Client: The target is small ribosomal subunit protein bS6: MRPYEMLVLMSAELEDHKEEIEKIEEVLTGLEGEIVKTDAWGRKRLAYPIDKKTEGFYALFTFKLSPDQLGELNRVLGLRPNVYRQMVIRLDEK

The starting nanobody is: QVQLVESGGGLVQAGGSLRLSCAASGSISSNYAAGWYRQAPGKQRELVAAIDSDDFTAYADSVKGRFTLSRDNAKNTVYLQMNSLKPEDTAVYYCNVGDDDAYWGQGTQVTVSS

Modelled complex:
Amino acid sequence: MRPYEMLVLMSAELEDHKEEIEKIEEVLTGLEGEIVKTDAWGRKRLAYPIDKKTEGFYALFTFKLSPDQLGELNRVLGLRPNVYRQMVIRLDEK
Amino acid sequence: QVQLVESGGGLVQAGGSLRLSCAASGSISSNYAAGWYRQAPGKQRELVAAIDSDDFTAYADSVKGRFTLSRDNAKNTVYLQMNSLKPEDTAVYYCNVGDDDAYWGQGTQVTVSS
Repeated sequence: MRPYEMLVLMSAELEDHKEEIEKIEEVLTGLEGEIVKTDAWGRKRLAYPIDKKTEGFYALFTFKLSPDQLGELNRVLGLRPNVYRQMVIRLDEK
Repeated sequence: QVQLVESGGGLVQAGGSLRLSCAASGSISSNYAAGWYRQAPGKQRELVAAIDSDDFTAYADSVKGRFTLSRDNAKNTVYLQMNSLKPEDTAVYYCNVGDDDAYWGQGTQVTVSS
């Protein structure tokens, strides 16, 4: 298990961003990941429209996961209609 | 093997500006993601700004509007322009760069006096 942070850009149109955050946390735990913390970063205006929207919402996830599960994580999150982009940052030492 | 060298830290008065650089040496893919983290005494290391392989940037709420992250892929260097600095920005700033492996620099001290 290695430490990661993941920054997720999601639709700003969600009625409750906490629900989408919880679903993403379920993806992580379903891949046998360990959630350290989750931080809502808030709304950000997009450089160009996505689905005719001009804003998105960022959330930062700090977690541990097996490196061989990163591909599946990215694939599963890519199927979620409310997730626009994810950026995974590797935290462990070289 | 990759080494990261941060530079540009220092002592500055509140309201001032600094530009941090993080230069990568060695073999690293041109599609890397990068982040700037900071750690103040007695606090946890926190993500300040990140840029992905498509040049999408994101900023922590505490620095939004004041810090700008950019990348020069020809030089394998990322920059953090820090404007309107506040004493609470005082910290050691670390560059993190990842492709297949994660790399950290040794850090550069930023001290903002009132």

Consultant: Every structure and binding outcome here is computed rather than measured.

Client: Numbering sequentially along each chain, what do the nanobody mutations T57I, A58G, G98W and A102T do together?

Consultant: This candidate scores far below the starting design, which remains our baseline. Originally, binder Ala58 rests against target Leu7 and Tyr58, and binder Ala102 against target Arg90. The candidate has no reliable predicted pose, and no single mutation can be blamed.

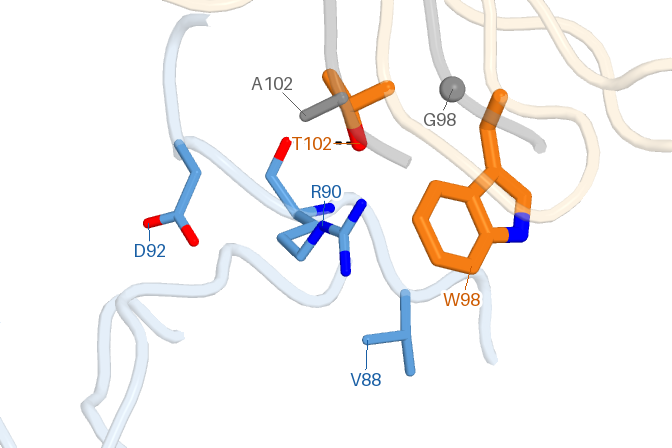
A102T and G98W near target Val88, Arg90 and Asp92, with old side chains gray, new ones orange and target residues blue. Here and below, any dashes link polar atoms that lie close in one sampled model; some don't hold up in repeat predictions, and the text doesn't count them.

Client: What about Y59T in CDR2?

Consultant: It scores level with the baseline and is not kept. Tyrosine and threonine both only graze target Trp41 and Lys44, so the ring seems to contribute little.

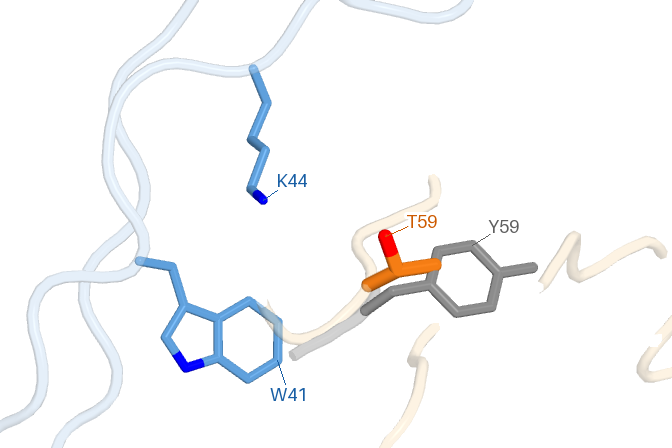
Y59T beside target Trp41 and Lys44.

Client: And D100Q in CDR3?

Consultant: Predicted binding is essentially unchanged, so the binder keeps Asp100. Either residue hydrogen-bonds to target Arg90 through its own backbone, which probably makes the side chain's charge dispensable.

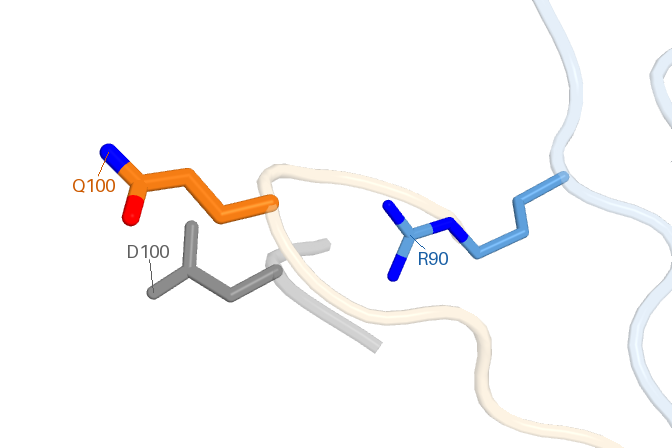
D100Q beside target Arg90.

Client: How does A50L in CDR2 fare?

Consultant: It is expected to be a weaker binder and is dropped. Binder Ala50 just brushes target Met87 and Ile89, whereas leucine presses against both and reaches target Leu7. However, the binder's framework Leu47 loses its contact with target Ile89, so the added bulk may disturb neighboring packing.

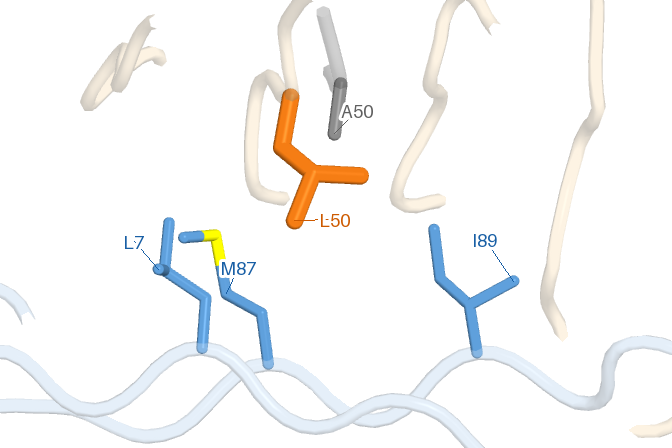
A50L among target Leu7, Met87 and Ile89.

Client: Suppose A50L comes with D52L, F56W and A102E?

Consultant: That set is computed to be highly unfavorable, and the baseline stands. In the baseline, binder Asp52 forms a salt bridge with target Arg85, and binder Phe56 lies against target Leu9 and Arg85. Leucine cannot make that salt bridge, but without a trustworthy pose the cause stays open.

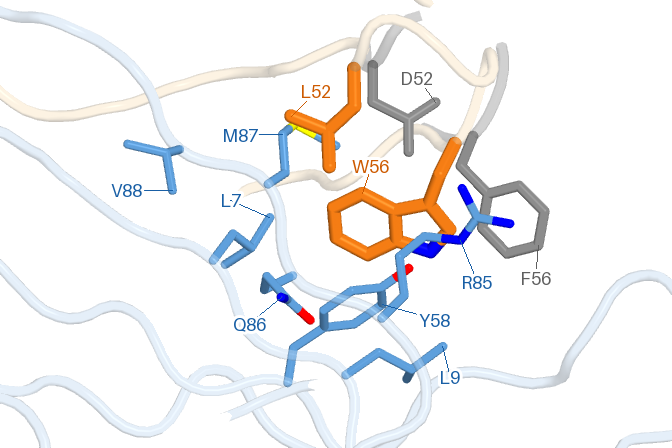
F56W and D52L laid onto the baseline pose, with target Leu7, Leu9, Tyr58, Arg85 and Met87.

Client: What about A50M, F56L, T57L and Y59D, all in CDR2?

Consultant: Together they score about the same as the baseline, and none is kept. The pose shifts: binder Met50 meets target Leu7 and Met87, while binder Leu56 retains target Leu9 and trades Arg85 for Leu46, Tyr48 and Ile50. New backbone hydrogen bonds appear, but binder Leu47 leaves target Ile89 and binder Ala102 leaves target Arg90. Gains and losses seem to cancel.

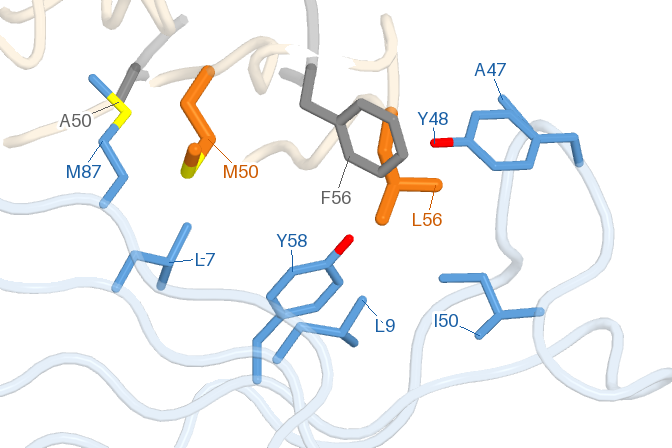
F56L and A50M with target Leu7, Leu9, Tyr48, Ile50 and Met87.

Client: And F56W alone?

Consultant: This candidate scores above the baseline and replaces it. Tryptophan keeps phenylalanine's contacts with target Leu9 and Arg85, adds Leu7, Tyr58, Gln86 and Met87, and hydrogen-bonds to Tyr58. Its broader ring, which carries a hydrogen-bond donor, likely suits this largely hydrophobic face of the target's strands. The earlier combination containing F56W concealed that benefit.

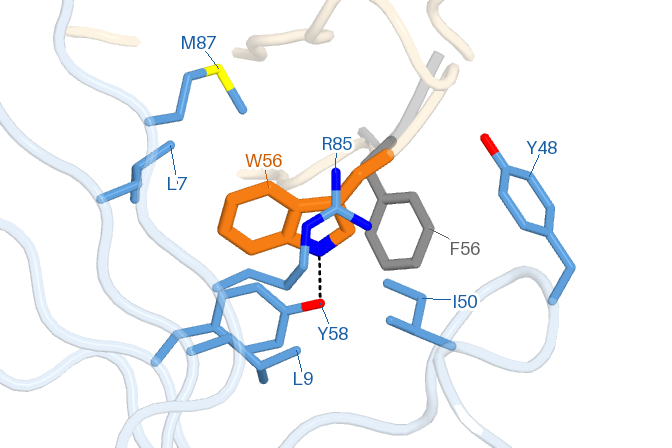
F56W among target Leu7, Leu9, Tyr58, Arg85 and Met87.

Client: What does A102G do in CDR3?

Consultant: It is computed to be favorable and is carried forward. Alanine's packing against target Arg90 gives way to a hydrogen bond from the glycine backbone to target Asp92. Binder Asp101 gains a salt bridge with target Arg2, though it also approaches the like-charged Asp92. Glycine's flexibility may let the loop settle more comfortably.

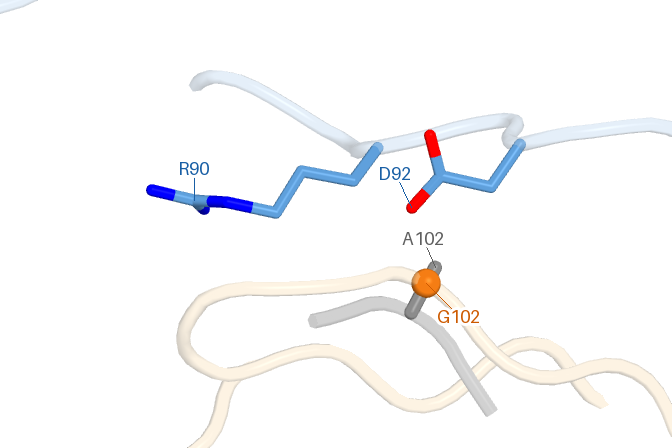
A102G near target Arg90 and Asp92.

Client: And G98T, in the same loop?

Consultant: The result is expected to be a stronger binder and becomes the baseline. Binder Gly98 has no consistent contact, while threonine sits against target Ile89 and Arg90 and hydrogen-bonds to the Arg90 backbone. Its methyl and hydroxyl plausibly suit a strand offering both nonpolar surface and backbone partners. The gain comes despite losing the recent links to target Arg2 and Asp92.

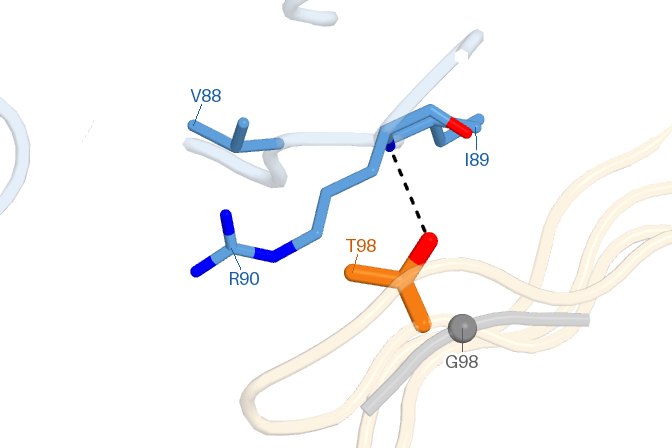
G98T alongside target Val88, Ile89 and Arg90.

Client: How about A58L in CDR2?

Consultant: It scores far below the baseline and is discarded. Leucine keeps alanine's contacts with target Leu7 and Tyr58 and adds Trp41. Yet binder Ala60 loses target Trp41, and binder Leu47 loses target Leu60. The larger side chain may wedge the framework away from the target.

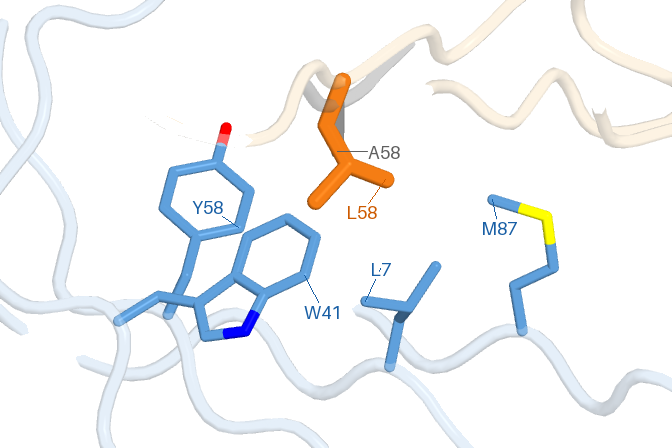
A58L among target Leu7, Trp41, Tyr58 and Met87.

Client: What happens with A33T, D55L, A58G and N96T?

Consultant: The combination is computed to be favorable, and all four join the baseline. Binder Thr33 in CDR1 touches target Met87 as alanine does, and binder position 55 still has no stable partner. Binder Gly58 and Thr96 make lighter contact than their predecessors, with Asn96's hydrogen bond to the target Arg90 backbone gone.

Elsewhere, binder Arg45 hydrogen-bonds to the target Leu91 backbone, the binder Thr57 backbone bonds to target Tyr58, and binder Asp101 forms a salt bridge with target Arg90. Smaller residues might allow a closer fit, but no mutation can be credited individually.

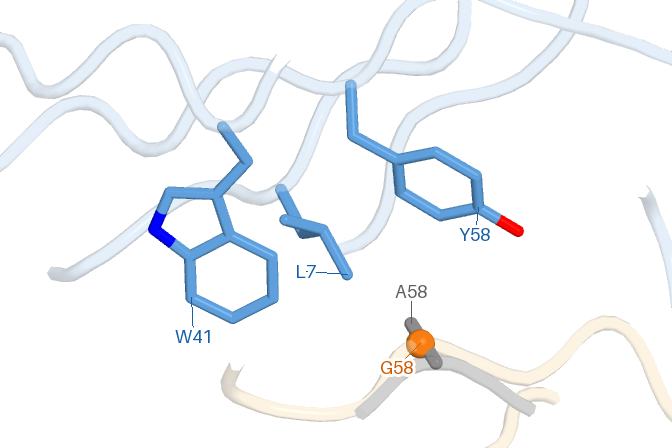
A58G near target Leu7, Trp41 and Tyr58.

Client: What about G102T?

Consultant: That is expected to give a weaker binder, so glycine stays. In this baseline, binder Gly102 shares a backbone-to-backbone hydrogen bond with target Lys94. Threonine instead leans on target Arg90, while binder Asp101 loses its salt bridge there and binder Thr98 loses its packing with target Ile89. Alanine and threonine both contact Arg90 and both score below glycine, suggesting that a side chain here hinders the loop.

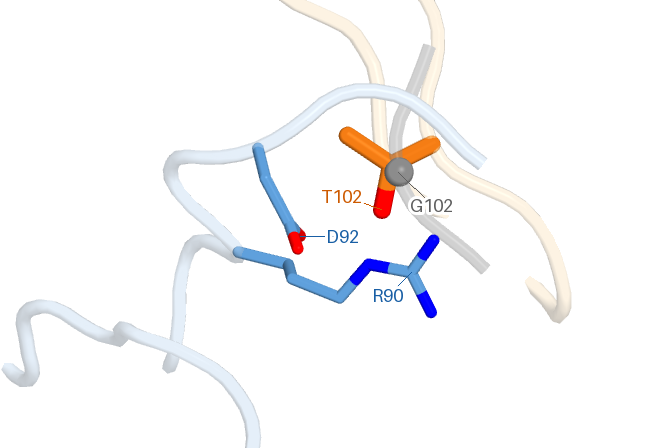
G102T near target Arg90 and Asp92.

Client: And T96R in CDR3?

Consultant: It is computed to be strongly unfavorable and is not adopted. Binder Thr96 only skims target Ile89 and Arg90. Arginine hydrogen-bonds to the Arg90 backbone, but binder Thr98 loses both its own bond to that backbone and its packing with Ile89. The long, positive side chain may crowd its neighbor and sit poorly beside a target arginine.

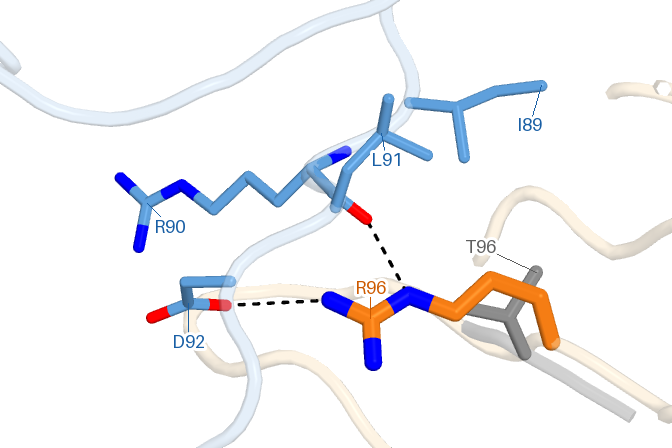
T96R alongside target Ile89, Arg90, Leu91 and Asp92.

Client: What does I51V do in CDR2?

Consultant: The computed effect is neutral, and isoleucine stays. Both residues scarcely reach target Met87. A new hydrogen bond from the binder Leu55 backbone to target Tyr48 brings no evident benefit.

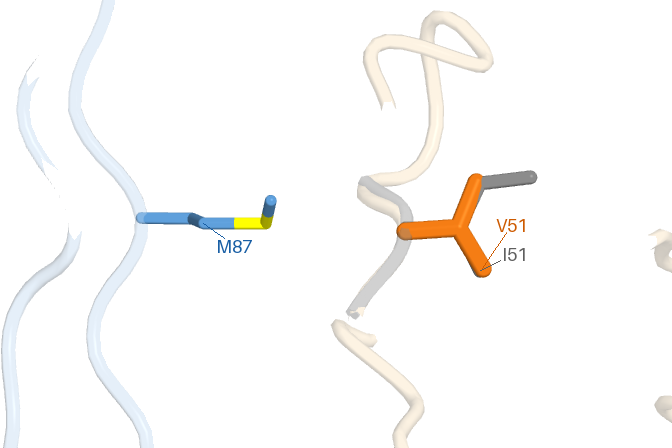
I51V near target Met87.

Client: How does Y103F in CDR3 compare?

Consultant: It scores on a par with the baseline, which is retained. Binder Tyr103 lies against target Lys94, whereas phenylalanine makes no lasting contact, so that packing appears to matter little.

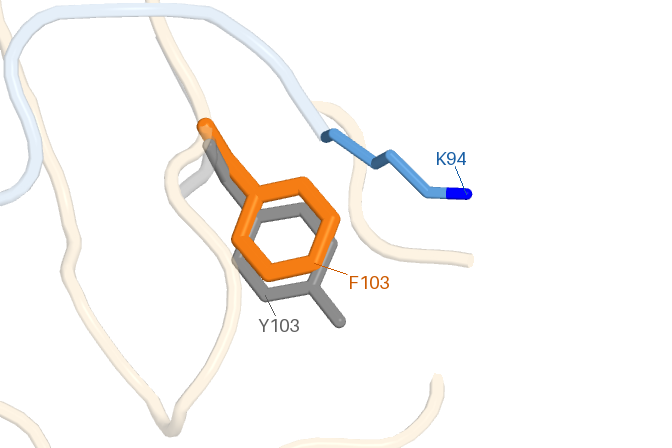
Y103F near target Lys94.

Client: And D52T, T57V, D101E and Y103N together?

Consultant: This candidate is expected to be a much weaker binder and is set aside. The original binder residues contact target Met87, Tyr58, Arg90 and Lys94, including the salt bridge from binder Asp101. No dependable pose emerges for the replacements, so the contacts cannot tell us which mutation hurts.

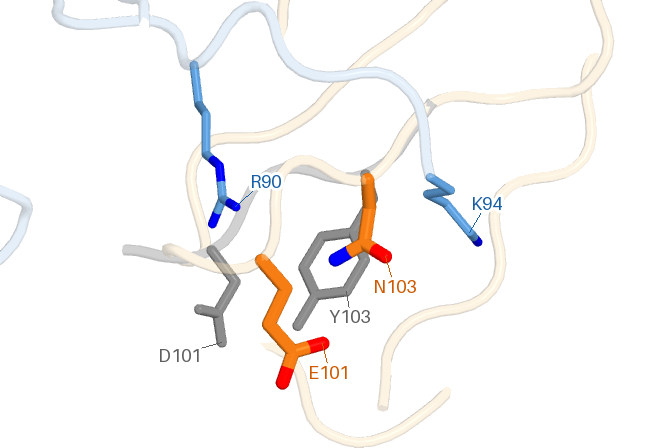
D101E and Y103N near target Arg90 and Lys94.

Client: Which design is best overall?

Consultant: The one carrying A33T, D55L, F56W, A58G, N96T, G98T and A102G. It scores far above the start and has a confidently predicted interface: QVQLVESGGGLVQAGGSLRLSCAASGSISSNYTAGWYRQAPGKQRELVAAIDSDLWTGYADSVKGRFTLSRDNAKNTVYLQMNSLKPEDTAVYYCTVTDDDGYWGQGTQVTVSS

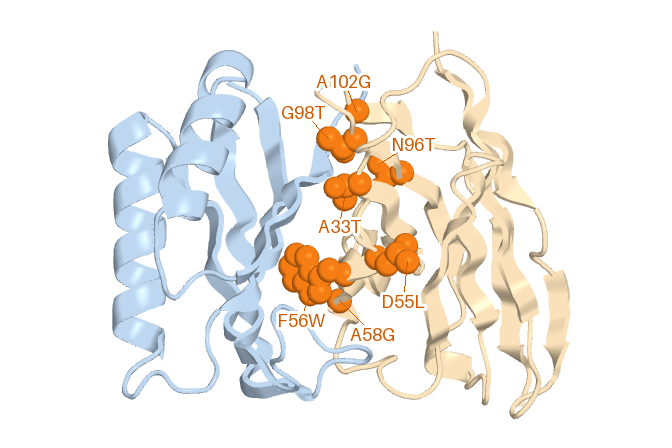
The final complex, with the target pale blue, the binder pale orange and side chains that differ from the start as orange spheres.

Client: So what does this target want from a binder?

Consultant: The predictions favor hydrophobic cover over its strands, plus hydrogen bonds along its backbone from Arg90 to Lys94. Three binder choices have individual support. Trp56 spreads a large ring over target Leu7, Leu9, Tyr58 and Met87. Thr98 offers a small polar side chain to target Ile89 and the Arg90 backbone. Gly102 probably gives CDR3 the freedom to fit.

Around them, the binder's framework Tyr37, Leu47 and Trp104 supply aromatic and aliphatic packing, although no candidate varies them. Binder Asp61 and Asp101 pair with target Lys44 and Arg90, respectively. Binder positions 51, 59, 100 and 103 tolerate the single mutations tried.

The predictions disfavor leucine at binder position 50 or 58, arginine at 96 and threonine at 102. Each makes a contact of its own while its neighbors lose theirs, so small residues are the safer choice there.